Editing a nanobody against a PilZ domain protein

The target is a PilZ domain-containing protein from Bacillaceae: MKYKRNEPFRYEFGMPVRVNFYISRINGKTTASSEGEGRVLDISPSGLRMQTSLDIPSNQDVELTMHMTIGSREIALIGNIIWQKKVFPSFQYGVEMISDAFEDQIIYALKEFQKQHRSNNGNDK

The starting binder is a nanobody (VHH): QVQLQESGGGLVQAGGSLRLSCAASGSSISDAYVGWYRQAPGKQREFVAISHALGASYAGSVKGRFTISRDNAKNTVYLQMNSLEPEDTAVYYCNVYVDKRDYWGQGTQVTVSA

Folding the sequences together gives this model.
Amino acid sequence: MKYKRNEPFRYEFGMPVRVNFYISRINGKTTASSEGEGRVLDISPSGLRMQTSLDIPSNQDVELTMHMTIGSREIALIGNIIWQKKVFPSFQYGVEMISDAFEDQIIYALKEFQKQHRSNNGNDK
Amino acid sequence: QVQLQESGGGLVQAGGSLRLSCAASGSSISDAYVGWYRQAPGKQREFVAISHALGASYAGSVKGRFTISRDNAKNTVYLQMNSLEPEDTAVYYCNVYVDKRDYWGQGTQVTVSA
């Protein structure tokens, strides 16, 4: 049973995580794109912030298919770009998951990653 | 309302091949996100492959060995698994995301013996 107050937990990566992505749809229309590469700066169960040199047309409804690894766990995510920020020489994008169907992959990957990280730190006291 | 039925699992020796099939009914998969996930006993379900229309992505552990494909006329998703390793042993689940809904099959067991 989930808590009814499942607050967005946002984890900021100390070293940004590589992500591969492609554009799946633009304005609801299936499209073809080559695979792009970026870095995920932070992530929550419902969204992420990504940096890439690619200028994605953020004034449209863009869906991305993304693949990344958190710790040793690979996850696939689908999301919509909700904002763009120019950060020379790159761009940053806020990406919201298209549904809660992808939240479990994010949650489990972060819990496992943080448990190992916290356990190691706690053991060192 | 989409129903998914996986088949093609079984026992195979390391180095062997299997092809998994996932027959969909109730909606067309031609514009769907389709994927394969797997779950070993006592582990969380993990990503294997995902595809939309012309693109595909693979987990690093299976890239070059596994290929996702679909036959829209048969409304069926496939996973071709080559060069199987014991670490590939898991229940494999077909996944379809269409019309803002997420559908899963019941799973098919793949067992790779040394």
């Amino acid at each position: 049973m989930k808590y009814k107050r499942n607050e967005p937990f946002r984890y900021e990566f100390g070293m940004p995580v590589r992500v591969n992505f492609y554009i799946s749809r633009i304005n609801g229309k299936t499209t073809a794109s080559s695979e792009g590469e970026g870095r995920v700066l932070d992530i929550s169960p419902s969204g992420l912030r990504m940096q890439t040199s690619l200028d994605i047309p953020s004034n449209q409804d863009v869906e991305l298919t993304m693949h990344m690894t958190i710790g040793s766990r690979e996850i696939a995510l689908i999301g919509n770009i909700i904002w763009q920020k120019k950060v020379f020489p790159s761009f940053q994008y806020g990406v919201e998951m298209i549904s809660d169907a992808f939240e479990d992959q994010i949650i489990y990957a972060l819990k496992e990653f943080q448990k190992q990280h916290r356990s190691n730190n706690g053991n060192d006291k | 309302q989409v129903q998914l039925q996986e088949s093609g699992g079984g026992l195979v020796q390391a180095g062997g091949s299997l092809r998994l099939s996932c027959a969909a009914s109730g909606s067309s998969i031609s514009d769907a996100y389709v994927g394969w996930y797997r779950q070993a006993p006592g582990k969380q379900r993990e990503f294997v492959a995902i595809s939309h229309a012309l693109g595909a992505s693979y987990a690093g552990s299976v890239k070059g060995r596994f290929t996702i494909s679909r036959d829209n006329a048969k409304n069926t998703v496939y996973l071709q698994m080559n060069s199987l390793e014991p670490e590939d042993t898991a229940v494999y689940y077909c996944n379809v995301y269409v019309d803002k809904r997420d559908y899963w099959g019941q799973g098919t067991q793949v067992t790779v013996s040394a």

The site spans target strands carrying Tyr22, Ser24, Arg25, Glu63 and Ile78, nearby loops, and a helical stretch around Ala101. The binder meets it with all three CDR loops and some framework residues. Numbering is sequential along each chain and follows no antibody scheme.

All structures and binding effects here are computed predictions, not measurements. Each variant is compared with the template, the best design so far, which changes only where stated.

1. Is G55M an improvement or a regression in binding? Prediction: a large improvement. In CDR2, the backbone of Gly55 hydrogen-bonds to target Tyr22. Methionine instead rests against that tyrosine, while binder Leu54 loses contact with target Ala32. Covering an aromatic residue, which glycine cannot do without a side chain, probably explains the gain. This variant becomes the template.

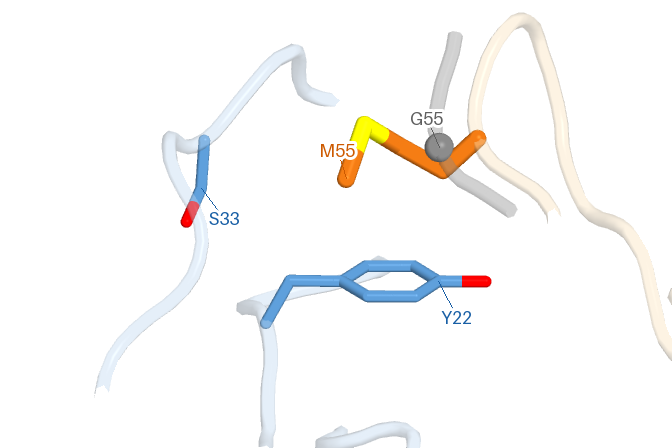
G55M beside target Tyr22 and Ser33, with the old residue in gray, the new in orange and target residues in blue. In every panel, a dashed line is a polar contact in that particular model; the text counts only contacts that most of the models share.

2. Does the Y97W variant retain less affinity than the template? Prediction: yes, it retains less. Tyr97 in CDR3 lies against target Ile98 and Ser99 and hydrogen-bonds to the Ile98 backbone. Tryptophan keeps the packing but loses the bond, and binder Asp102 leaves target Ala101. The larger ring may fit this spot less well.

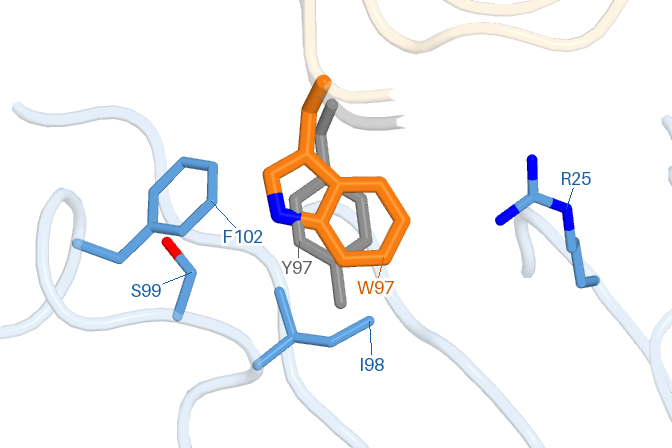
Y97W with target Arg25, Ile98, Ser99 and Phe102.

3. Is complex formation favored or disfavored by D31T with Y33R? Prediction: strongly disfavored. In the template's CDR1, Asp31 forms a salt bridge with target Arg25 and a hydrogen bond to Thr30. Tyr33 hydrogen-bonds to target Ser24 and Glu63 and touches Ile78 and Ile98. The variant cannot be placed reliably on the target, so its contacts are unknown and neither edit can be singled out.

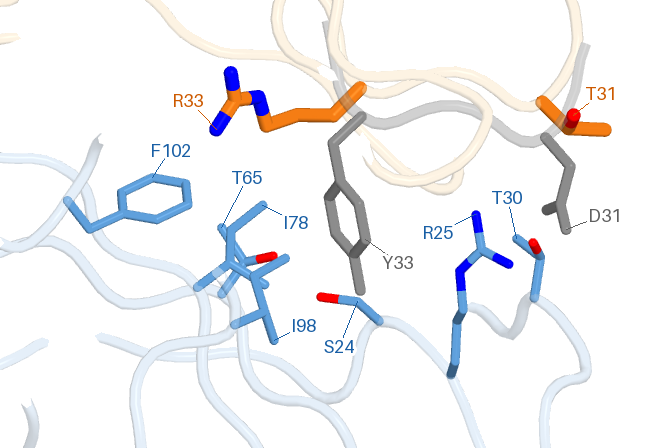
D31T and Y33R with target Ser24, Arg25, Thr30 and Ile78.

4. Do H52F and D102A together improve or weaken binding? Prediction: they improve it. In CDR2, Phe52 gives up histidine's hydrogen bond to the target Ser24 backbone but lies against Arg25 as well as Ser24 and Thr30. In CDR3, Ala102 loses aspartate's bond to target Ser99 and only grazes Ala101. Broader packing or the removal of a charge could be responsible. Both edits enter the template.

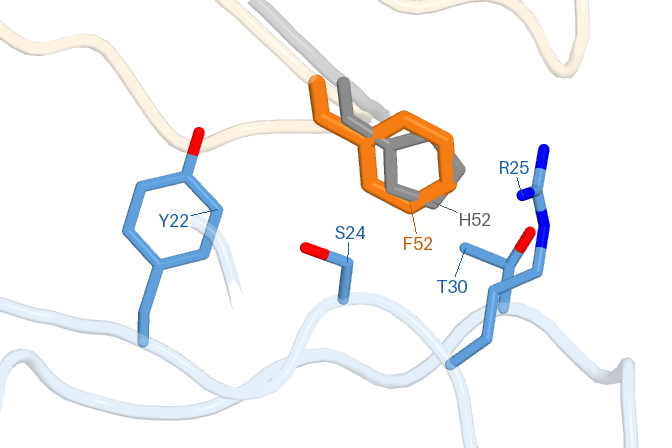
H52F with target Tyr22, Ser24, Arg25 and Thr30.

5. Does the variant with Y33N and Y97F retain less affinity? Prediction: yes, far less. Asn33 bonds to target Thr65 in place of Ser24 and Glu63, and framework Tyr37 loses its hold on target Gln105. Phe97 keeps tyrosine's contacts with target Ile98, Ser99 and Phe102 and adds Ile78. That makes position 33 the likelier cause, though the edits are not separated.

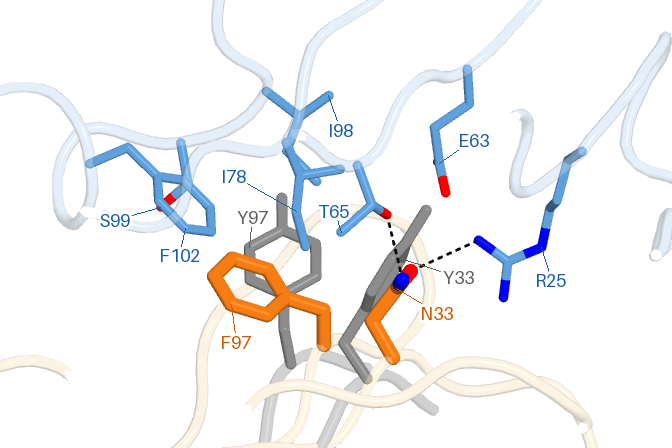
Y33N and Y97F with target Glu63, Thr65, Ile78 and Phe102.

6. Is the complex favored or disfavored by A53S with Y97G? Prediction: strongly disfavored. Ala53 in CDR2 only brushes target Thr30, whereas serine hydrogen-bonds to the Thr31 backbone. Gly97 abandons target Ile98, Ser99 and Phe102, and binder Tyr33 loses target Ser24. Stripping away a large side chain probably costs more than the new bond repays.

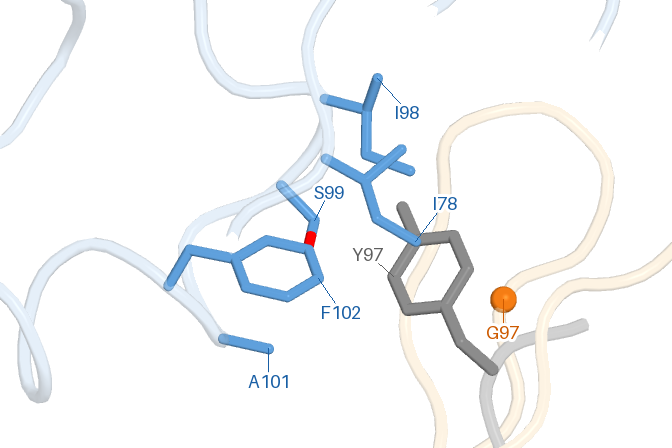
Y97G with target Ile78, Ile98, Ser99 and Phe102.

7. In terms of binding, is M55K an improvement or a regression? Prediction: an improvement. Like methionine, lysine lies along target Tyr22, but it also reaches Ala32 and hydrogen-bonds to the Ser33 backbone. Binder Tyr97 gains target Ile78. A long hydrocarbon stem with a polar tip seems to suit a spot where an aromatic residue meets a loop. Lys55 joins the template.

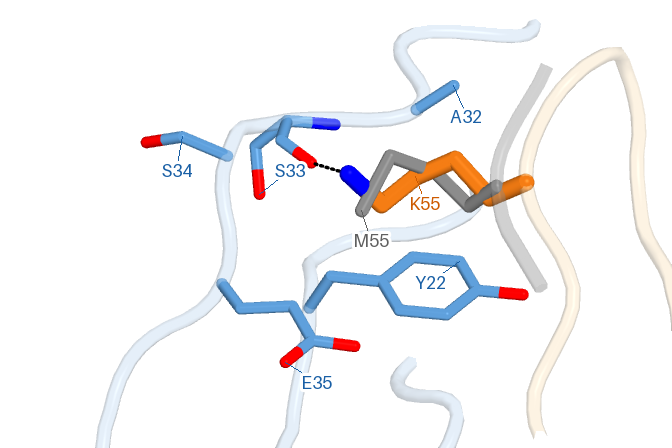
M55K with target Tyr22, Ala32, Ser33 and Glu35.

8. Does the Y33V variant retain less affinity than the template? Prediction: yes, far less, and no dependable bound arrangement emerges. Tyr33 hydrogen-bonds to target Ser24 and Glu63 while contacting Ile78. Valine is short, branched and unable to form side-chain hydrogen bonds, so it probably cannot span these partners. As a lone edit, it shows that position 33 matters in its own right.

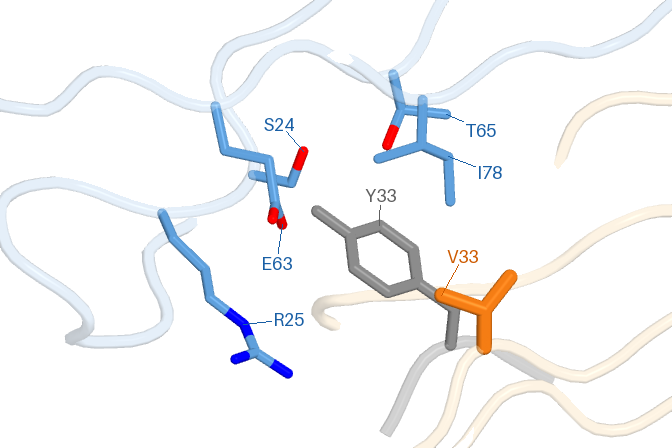
Y33V with target Ser24, Arg25, Glu63, Thr65 and Ile78.

9. Is complex formation favored or disfavored by I50A with A59F? Prediction: strongly disfavored. In the template's CDR2, Ile50 covers target Ala76 and Ile78, and Ala59 just grazes Glu74. The variant's placement is too uncertain to give contacts. Alanine might leave a hydrophobic gap, or phenylalanine might crowd the interface.

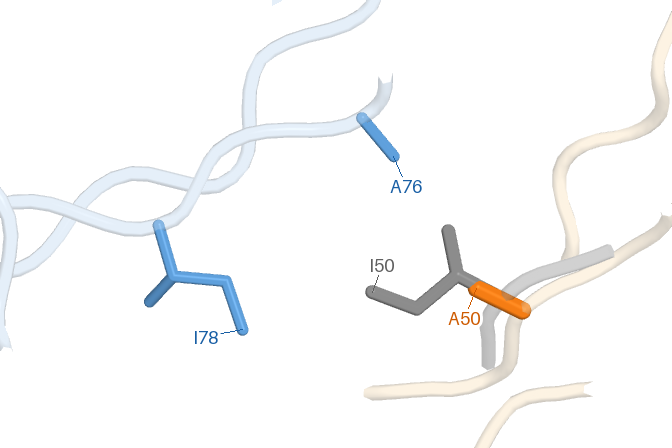
I50A laid onto the earlier design's pose, with target Ala76 and Ile78.

10. Does A32T improve or weaken binding? Prediction: neither; it performs about on par. Alanine and threonine at this CDR1 position both make only glancing contact with target Arg25, so the added methyl and hydroxyl apparently find little to do. The template keeps Ala32.

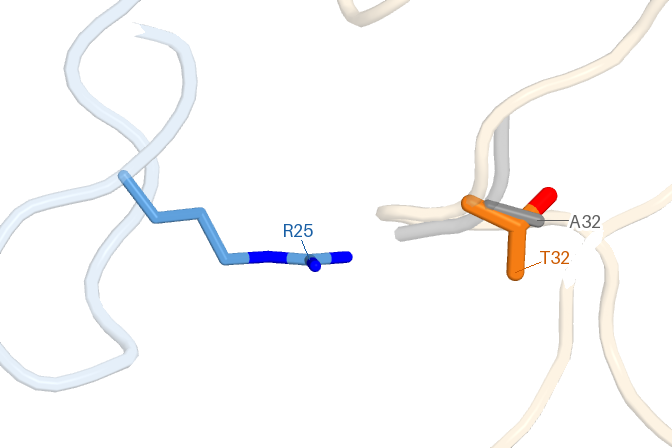
A32T beside target Arg25.

11. Does the variant with F52N and S57F retain less affinity? Prediction: no, it holds more. Asn52 gives up packing against target Tyr22 and Arg25 but hydrogen-bonds to the backbones of Ser24 and Thr31. Also in CDR2, Ser57 scarcely reaches target Glu35 and His67, whereas phenylalanine settles among Asn20, Phe21, Tyr22, Glu35, Thr65, Met66 and His67. Framework Phe47 loses target His67 and Glu74. Filling an underused patch and satisfying backbone groups could both help, and both edits enter the template.

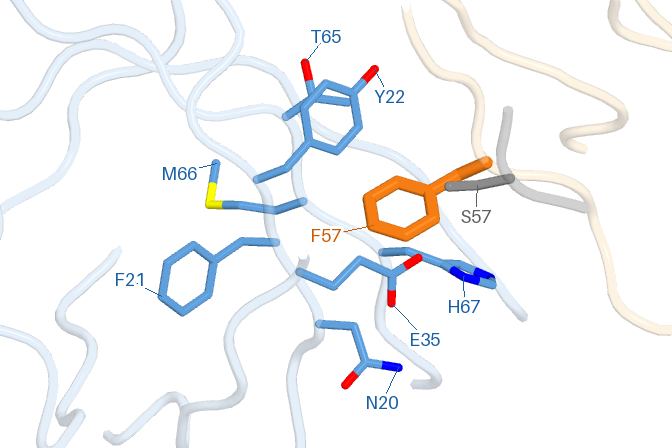
S57F with target Asn20, Phe21, Tyr22, Glu35, Thr65, Met66 and His67.

12. Is the complex favored or disfavored by Y33F with Y97N? Prediction: disfavored. Phe33 preserves the ring's packing but, lacking a hydroxyl, loses the bonds to target Ser24 and Glu63. Asn97 bonds to target Ser99 and keeps Phe102 but loses Ile78, while the backbone of binder Lys100 releases Ser99. Either the missing hydroxyl at 33 or the reduced bulk at 97 may account for the decline.

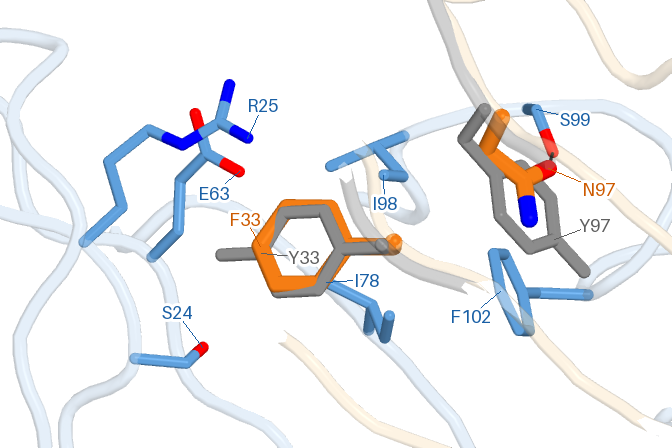
Y33F and Y97N with target Ser24, Glu63, Ile78, Ser99 and Phe102.

13. Is Y33L with S51V an improvement or a regression in binding? Prediction: a large regression. Leu33 touches target Thr65 and Ile78 but forms neither of tyrosine's hydrogen bonds. In CDR2, Val51 loses serine's faint contact with target Tyr22. Binder Tyr37, Asn52 and Lys55 also shed contacts. The result resembles Y33V, which points toward position 33 without clearing Val51.

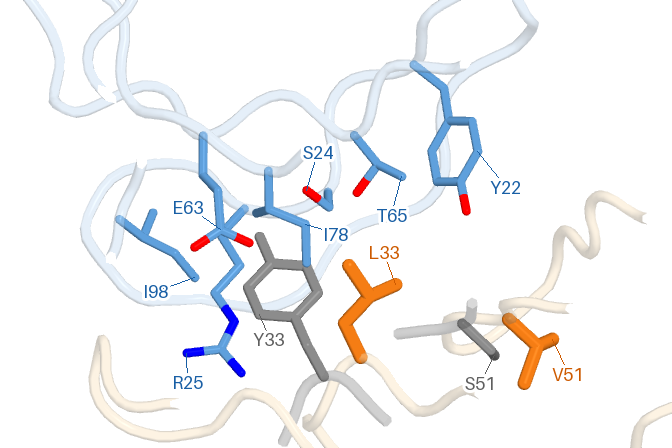
Y33L and S51V with target Tyr22, Ser24, Glu63, Thr65 and Ile78.

14. Does the I50V variant retain less affinity than the template? Prediction: no, it retains about the same. Valine, one carbon shorter, still meets target Ala76 but no longer reaches Ile78. That contact seems dispensable here, perhaps because binder Tyr33 and Tyr97 also cover Ile78. The template keeps Ile50.

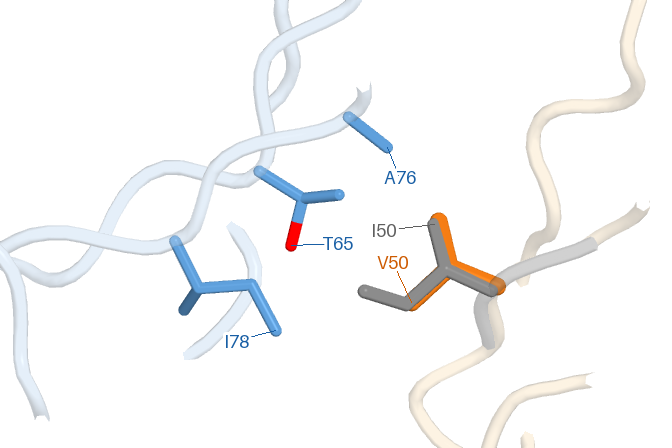
I50V with target Thr65, Ala76 and Ile78.

15. Is complex formation favored or disfavored by Y33H with Y97M? Prediction: neither; it is essentially unaffected. His33 loses target Ser24 but keeps the Glu63 hydrogen bond and the Ile78 contact. Met97 trades target Ile78 for Ile98 and keeps Phe102, while binder Phe47 regains target His67. A polar ring and a flexible hydrophobic chain appear able, together, to stand in for the tyrosines. The template is unchanged.

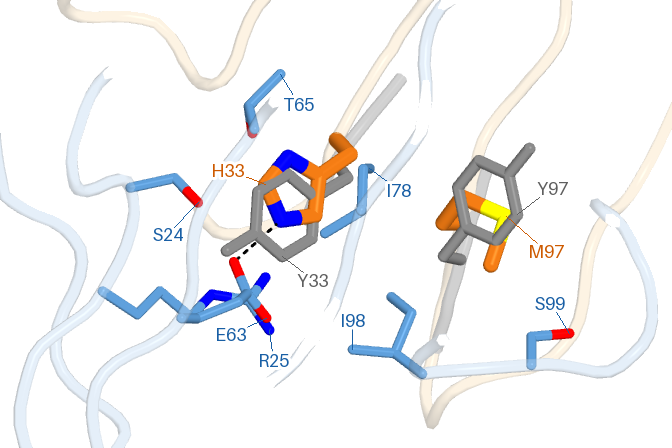
Y33H and Y97M with target Ser24, Glu63, Ile78 and Ile98.

16. Does K55Y improve or weaken binding? Prediction: neither; it is roughly level. Tyrosine keeps the backbone bond to target Tyr22 and the packing against Tyr22 and Glu35. It loses target Ala32 and Ser33 but hydrogen-bonds to Glu35, and binder Asn52 gains a bond to Tyr22. These exchanges seem to cancel, and Lys55 stays.

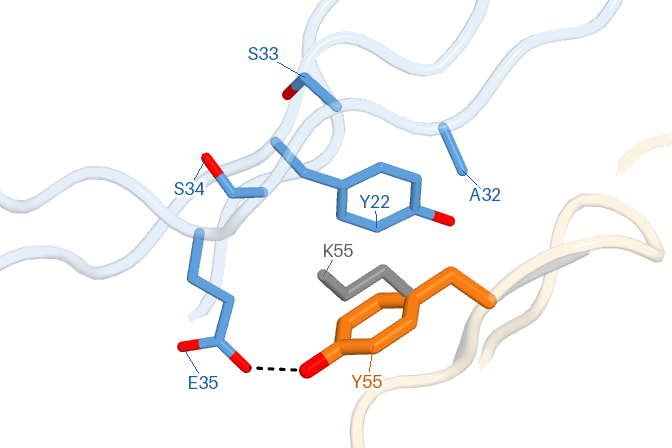
K55Y with target Tyr22, Ala32, Ser33 and Glu35.

17. Does the variant with Y33P and N52P retain less affinity? Prediction: yes, it retains less. Pro33 touches target Arg25 and Ile78 but loses the bonds to Ser24 and Glu63. Pro52 forfeits asparagine's bonds to the target backbone, gaining contact with Thr65 and a bond from its own backbone to Arg25. Lost polar contacts plausibly contribute, though the contacts do not explain why the decline is milder than with Y33V.

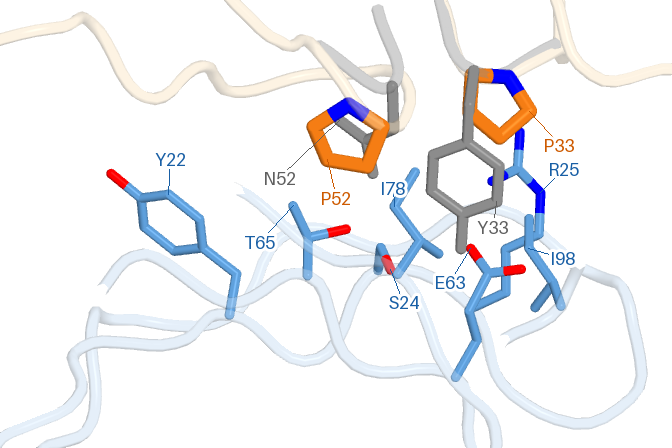
Y33P and N52P with target Ser24, Arg25, Glu63, Thr65 and Ile78.

18. Is the complex favored or disfavored by D31G? Prediction: neither, to any clear degree. In this template, Asp31 holds target Arg25 only through its own backbone, and glycine keeps that hydrogen bond. The acidic side chain therefore looks dispensable at this stage. The template keeps Asp31.

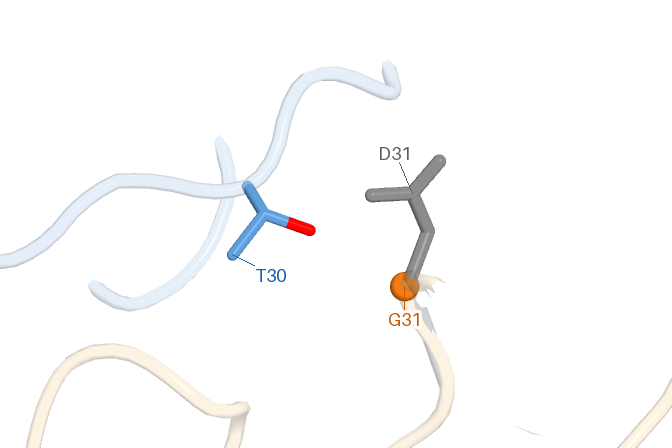
D31G near target Thr30.

The best design overall is variant 11, carrying H52N, G55K, S57F and D102A relative to the start. It is predicted to bind far better than the starting nanobody, and its interface is modelled with confidence.

Its sequence is: QVQLQESGGGLVQAGGSLRLSCAASGSSISDAYVGWYRQAPGKQREFVAISNALKAFYAGSVKGRFTISRDNAKNTVYLQMNSLEPEDTAVYYCNVYVDKRAYWGQGTQVTVSA

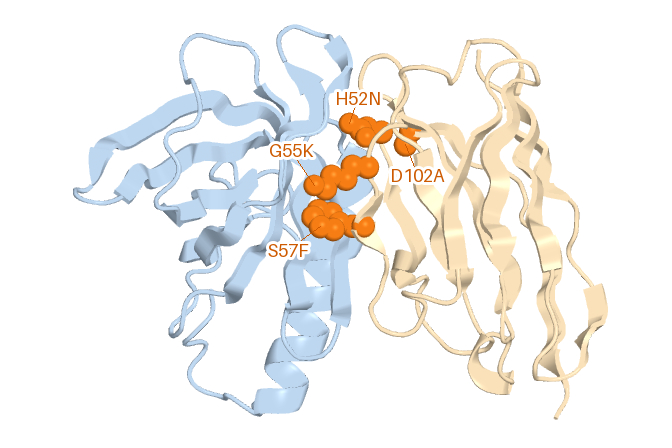
The final complex, with the target pale blue, the binder pale orange and side chains that differ from the start as orange spheres.

What does this target want from a binder? At binder position 33, the predictions favor a ring that can hydrogen-bond to target Glu63 while covering Ile78: tyrosine, or histidine when paired with Met97. At 97 they favor a sizeable, largely hydrophobic side chain near target Phe102, and at 50 isoleucine or valine against target Ala76.

In CDR2, they favor a long side chain at 55 over target Tyr22, preferably with a polar tip, as in lysine or tyrosine. They also favor Asn52 bonding to the target backbone together with Phe57 filling the patch between target Tyr22 and His67. Binder positions 31 and 32 tolerate glycine and threonine, respectively.

The clearest things to avoid are valine at 33 and tryptophan at 97, each predicted to weaken binding on its own. Every variant with arginine, asparagine, phenylalanine, leucine or proline at 33, glycine or asparagine at 97, or I50A with A59F also fares worse, although paired edits leave the blame uncertain.